# Substitutions in an antibody Fv against a heavy-metal-associated domain

## The starting design

The starting design was an antibody Fv directed at a heavy-metal-associated domain-containing protein.

Target: MSNIDLDVQGMSCGACVKHVTEALKPLPGVREVEVDLGAGRVRVRGDLAEGIDPLVSALKQAGYPAQPSGTEASTAPGNRRGGCCCG

Starting Fv: VH: QVQLQQSGAEVMKPGASVKISCKGTGYTFTNSFMEWVKQRPGHGLERIGEILPSNGNTNYNEKFRGKATFTADKSSKTAYMQLSSLTSEDSAVYYCARNSLDILTMDYWGQGTSVTVSS VL: DVLMTQTPLSLPVSLGDQASISCRSSQSLVLPGLNLFVEWYLQKPGQSPKLLIYKVSERASGVPDRFSGSGSGTDFTLKISRVEAEDLGVYYCFQTAHDPPTFGGGTKLEIK

All structures and changes in binding were computed, and none was checked by experiment. H: and L: mark heavy- and light-chain residues, numbered sequentially along each chain; target residues have no prefix.

The heavy chain covered the Ser12–Cys13 loop and the start of the following helix, with H:Phe33 also reaching Leu37. The light chain lay further along that helix, where L:Phe37 rested against Lys18, His19 and Glu22. Salt bridges joined L:Glu39 to Lys18 and L:Lys55 to Glu22.

## L:K55Y + L:T96V

L:Lys55 paired with Glu22 but sat near the like-charged Lys25, while L:Thr96 hydrogen-bonded to Lys18 and, through its backbone, to His19. The candidate was predicted to weaken binding greatly and could not be placed reliably. Removing a charge and a hydroxyl probably deprived Glu22 and Lys18 of polar partners.

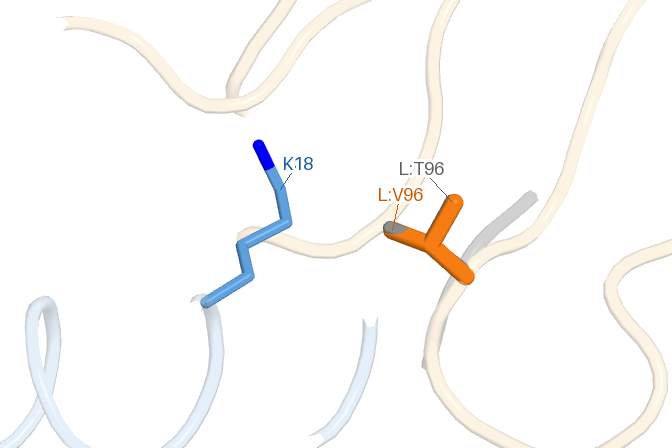
L:T96V beside Lys18, with the old side chain gray, the new one orange and the target blue. Each close-up shows one of several predicted models, with close polar atoms joined by dashes; the discussion ignores those that don't recur across predictions.

## H:F33S + L:K55I

H:Phe33 covered Ser12, Cys13, Gly14, Val17 and Leu37, and L:Lys55 bridged to Glu22. The modelled interface deteriorated sharply, leaving the pose uncertain. Serine offers little packing surface and isoleucine no charge, so either could have contributed.

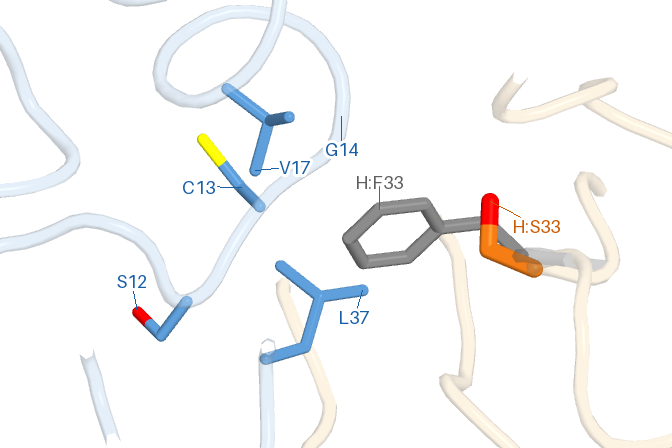
H:F33S laid onto the earlier pose, near Ser12, Cys13, Gly14, Val17 and Leu37.

## H:E50Y + H:L104S

H:Glu50 touched Cys13 and hydrogen-bonded to the Gly14 backbone. H:Leu104 lay against Val17 and Lys18, its backbone bonding to the latter. The pair was expected to hurt considerably. No dependable pose emerged, though tyrosine may have crowded the loop while serine surrendered hydrophobic contact.

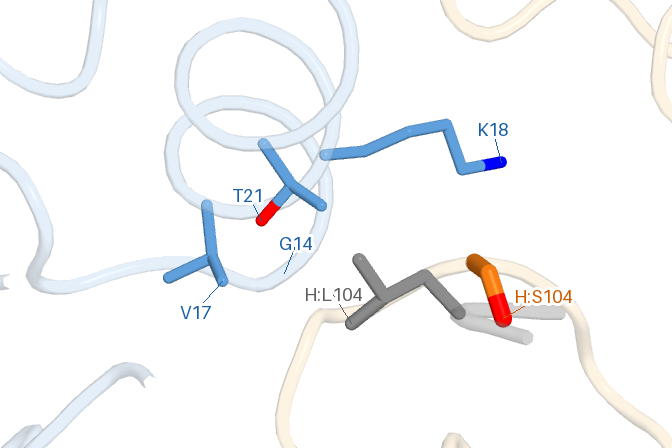
H:L104S laid onto the earlier pose, near Val17, Lys18 and Thr21.

## H:L104A + L:A97L

This candidate shortened the leucine over Val17 and Lys18 and enlarged L:Ala97, which grazed His19. Predicted binding was much weaker, and the placement was unreliable. A gap at one position and crowding at the other were plausible causes.

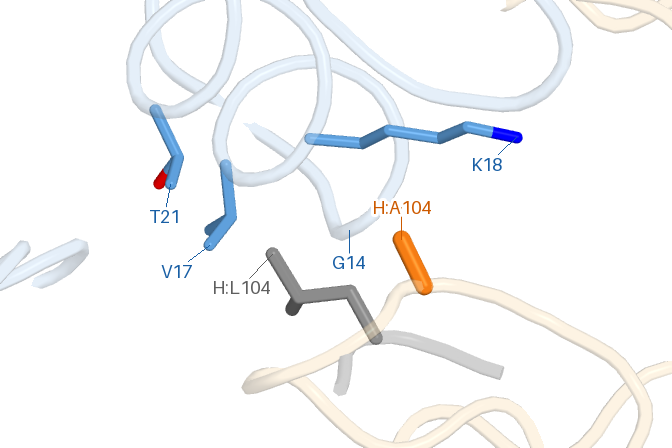
H:L104A with Gly14, Val17, Lys18 and Thr21.

## H:N99S + L:T96Y

H:Asn99 only brushed Gly14, whereas L:Thr96 bonded to Lys18 and His19. The modelled interface deteriorated badly, and its new contacts could not be trusted. A tyrosine ring may have been too bulky for the space beside Lys18.

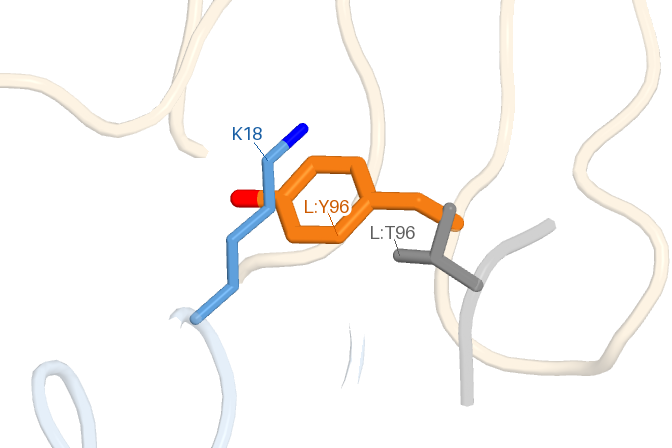
L:T96Y next to Lys18.

## L:P32F + L:L34Y

L:Pro32 made marginal contact with Gln61, and L:Leu34 rested on Glu22 and Ala23. These aromatic substitutions were expected to hurt greatly. The pose was unresolved, so crowding of this light-chain loop was only a guess.

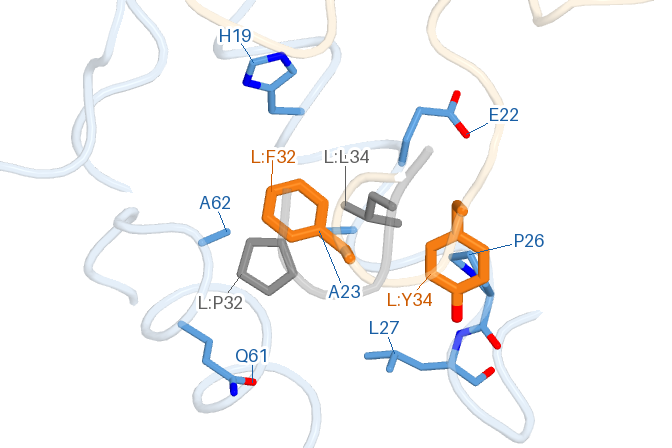
L:P32F + L:L34Y near Glu22, Ala23, Pro26 and Gln61.

## H:L104I + L:L34G

H:Leu104 contacted Val17 and Lys18, and L:Leu34 contacted Glu22 and Ala23. Replacing both was predicted to weaken binding, so the starting Fv remained the best design so far.

H:Ile104 kept the old contacts and added Thr21, but L:Gly34 had no lasting contact and L:Leu36 left Glu22. That lost packing may have outweighed new hydrogen bonds from H:Asn59 and L:Asn35 to the target backbone.

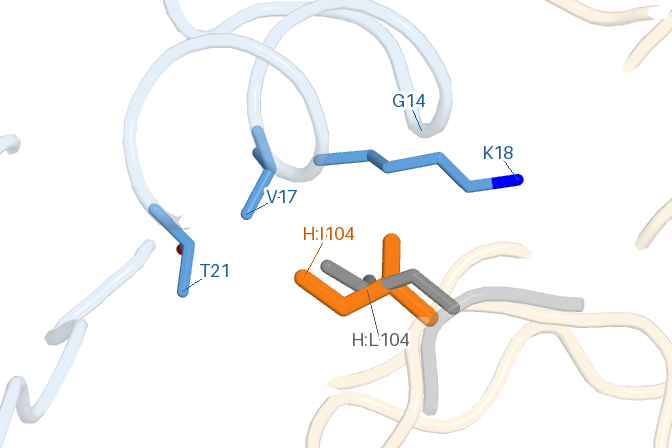
H:L104I with Gly14, Val17, Lys18 and Thr21.

## H:N57H + L:P32G

Both original residues were peripheral, H:Asn57 just reaching Ser12 and L:Pro32 just reaching Gln61. The candidate was predicted to strengthen binding greatly and became the best design so far, carrying both substitutions forward.

H:His57 hydrogen-bonded to the Ser12 backbone and packed against Ser12 and Leu37, although H:Leu101 lost Leu37. L:Gly32 only skimmed Gln61 and Ala62. Histidine combines hydrogen bonding with a flat packing surface, which probably suited a loop backbone beside a leucine. Glycine may also have relaxed its own loop; the contributions could not be separated.

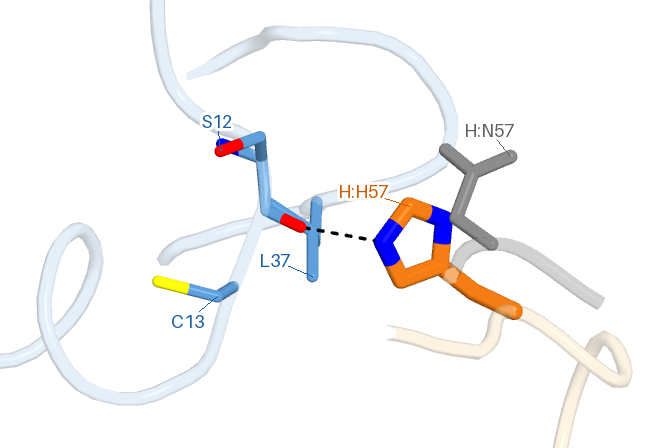
H:N57H with Ser12, Cys13 and Leu37.

## H:L104A + L:L31H

H:Leu104 now spanned Val17, Lys18 and Thr21, while L:Leu31 leaned on His19. The modelled interface deteriorated, and the candidate was dropped.

H:Ala104 retained only Lys18, including the backbone hydrogen bond, and H:Leu101 picked up Val17. L:His31 stayed against His19 and hydrogen-bonded to it and to the Ala62 backbone. Those bonds apparently did not repay the lost hydrophobic surface, perhaps because polar groups must shed water to form them.

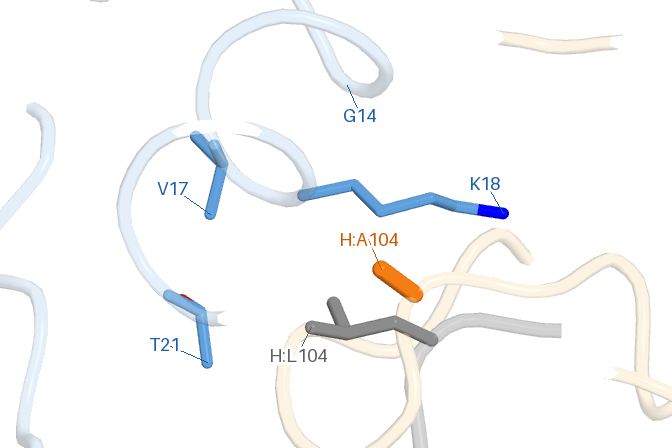
H:L104A beside Val17, Lys18 and Thr21.

## H:E50P + L:G32A

H:Glu50 touched Cys13 and bonded to the Gly14 backbone, and L:Gly32 skimmed Gln61 and Ala62. This pair was expected to hurt substantially.

H:Pro50 kept Cys13 but lost the hydrogen bond. The H:His57 bond to Ser12 and the H:Asn59 contact with Cys13 also vanished. Despite some new packing, including L:Ala32 against Ala62, a looser hold on the target's loop seemed the likeliest cause.

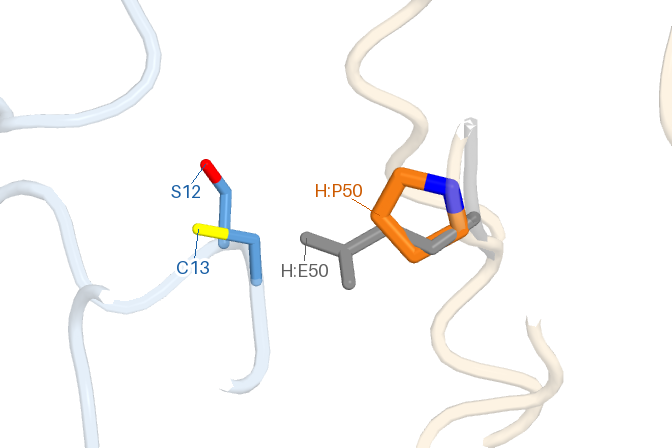
H:E50P near Ser12 and Cys13, with the old binder laid onto the new pose.

## L:G32N + L:G33I

Both glycines lightly touched Gln61, and L:Gly32 also reached Ala62. Predicted binding fell far below that of the best design so far.

L:Asn32 grazed Ala58 and Gln61, L:Ile33 found no stable partner, and H:His57 lost its bond to Ser12. The local contacts explained little. Glycine permits unusual backbone angles, so its replacement may have reshaped the loop and shifted the Fv.

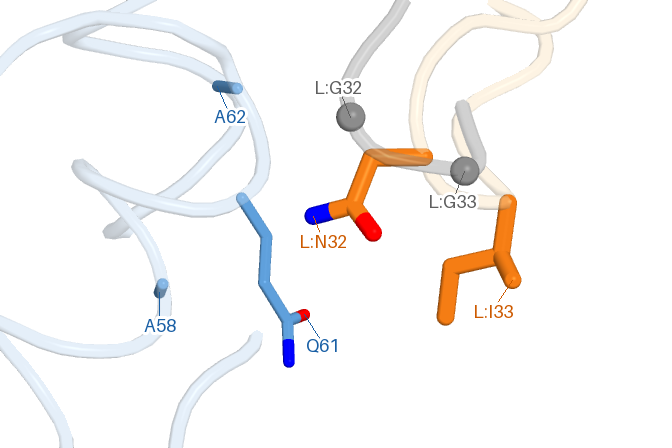
L:G32N + L:G33I with Ala58, Gln61 and Ala62.

## H:F33I + L:L34Y

H:Phe33 covered Cys13, Gly14, Val17 and Leu37, while L:Leu34 sat on Glu22 and Ala23. A large deterioration of the modelled interface followed.

H:Ile33 scarcely reached Gly14, and L:Tyr34 contacted Ala23 and Pro26 but not Glu22. Isoleucine, branched near the backbone, may have fitted poorly, or tyrosine may have been unsuitable, as it also appeared in an earlier unfavorable pair.

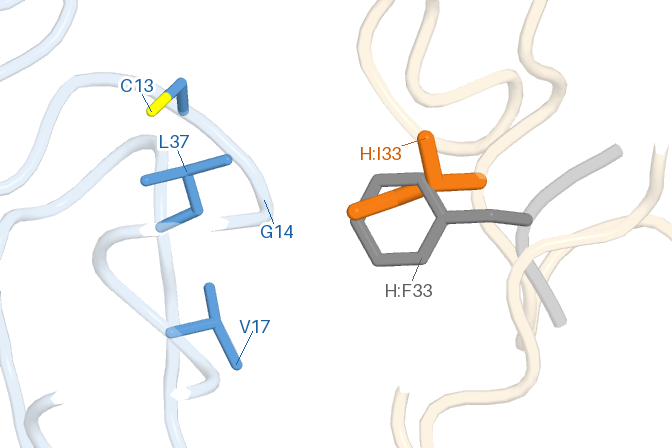
H:F33I with Cys13, Gly14, Val17 and Leu37.

## H:L52K + L:L31M

H:Leu52 by now only brushed Leu37, and L:Leu31 lay against His19. The substitutions were predicted to weaken binding severely.

L:Met31 preserved the His19 contact, but H:Lys52 made no persistent contact. H:His57 again lost its Ser12 bond, and L:Leu34 left Ala23. A charge near hydrophobic Leu37 may have unsettled the loop carrying H:His57.

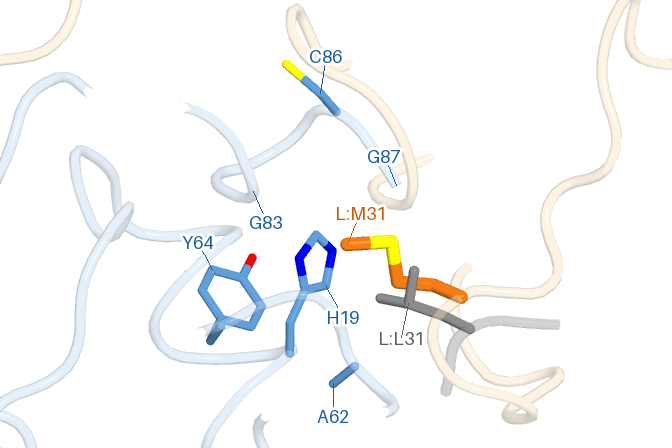
L:L31M near His19, Ala62 and Tyr64.

## H:T105R + L:T96D

H:Thr105 had no sustained target contact, while L:Thr96 hydrogen-bonded to Lys18 and His19. The modelled interface improved, and both substitutions joined H:N57H + L:P32G in the best design so far.

L:Asp96 packed against Lys18 and formed a salt bridge with it, keeping the backbone bond to His19. A second carboxylate alongside L:Glu39 probably suited that lysine. H:Arg105 stayed off the target, though an indirect contribution could not be excluded.

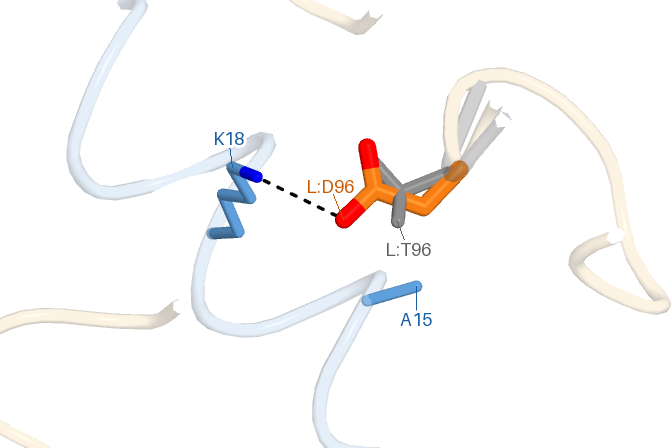
L:T96D with Ala15 and Lys18.

## H:F33L + L:F37Y

H:Phe33 lay over Cys13, Gly14, Val17 and Leu37, and L:Phe37 over Lys18, His19 and Glu22. Predicted binding was essentially unchanged, and neither substitution was kept.

L:Tyr37 preserved the ring's contacts, while H:Leu33 only grazed Gly14 and Leu37, and packing on Thr21 and Ala23 was lost elsewhere. The contacts did not explain this tolerance, so reduced packing at H:33 need not have caused the earlier declines by itself.

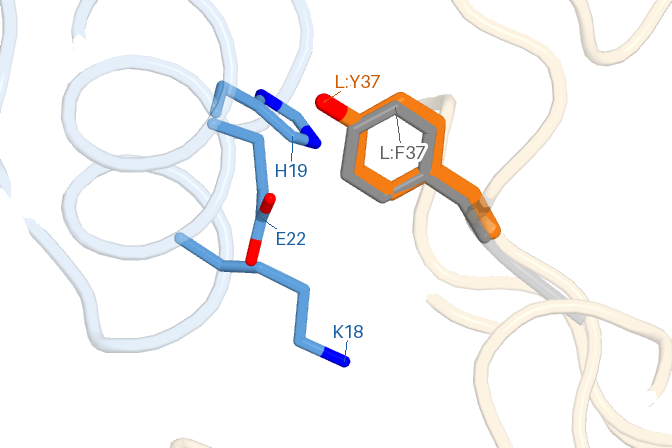
L:F37Y near Lys18, His19 and Glu22, with the old binder laid onto the new pose.

## The final design

The best design overall carried H:N57H + H:T105R + L:P32G + L:T96D. It was predicted to bind far better than the starting Fv, and its interface was modelled with confidence.

Final Fv: VH: QVQLQQSGAEVMKPGASVKISCKGTGYTFTNSFMEWVKQRPGHGLERIGEILPSNGHTNYNEKFRGKATFTADKSSKTAYMQLSSLTSEDSAVYYCARNSLDILRMDYWGQGTSVTVSS VL: DVLMTQTPLSLPVSLGDQASISCRSSQSLVLGGLNLFVEWYLQKPGQSPKLLIYKVSERASGVPDRFSGSGSGTDFTLKISRVEAEDLGVYYCFQDAHDPPTFGGGTKLEIK

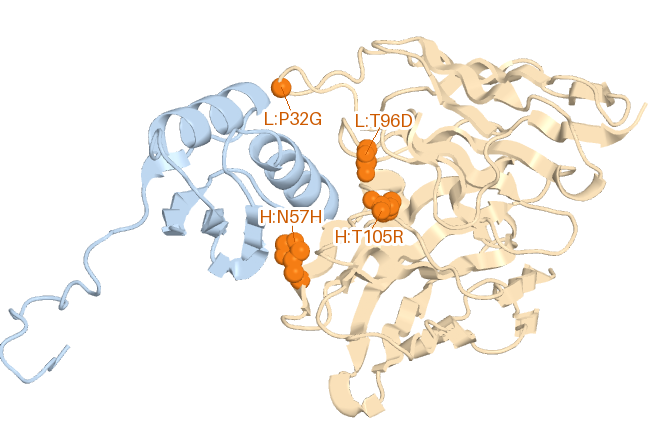
The final complex, with the target pale blue, the binder pale orange and the substituted side chains as orange spheres.

## What this target wants from a binder

The predictions favored charge matching along the target helix: carboxylates at L:39 and L:96 for Lys18, and lysine at L:55 for Glu22. Around these they favored an aromatic ring at L:37 and leucines at H:104, L:31, L:34 and L:36.

At the Ser12–Gly14 segment, they favored hydrogen bonds to the target backbone from H:His57 and H:Glu50, beside a hydrophobic residue at H:33. Phenylalanine packed most broadly there, although leucine was tolerated alongside L:F37Y.

The predictions disfavored candidates with small residues at H:104, valine or tyrosine at L:96, uncharged residues at L:55, glycine or tyrosine at L:34, lysine at H:52, or replacements for the glycines at L:32 and L:33. Because substitutions always came in pairs, each single-position preference remained an inference.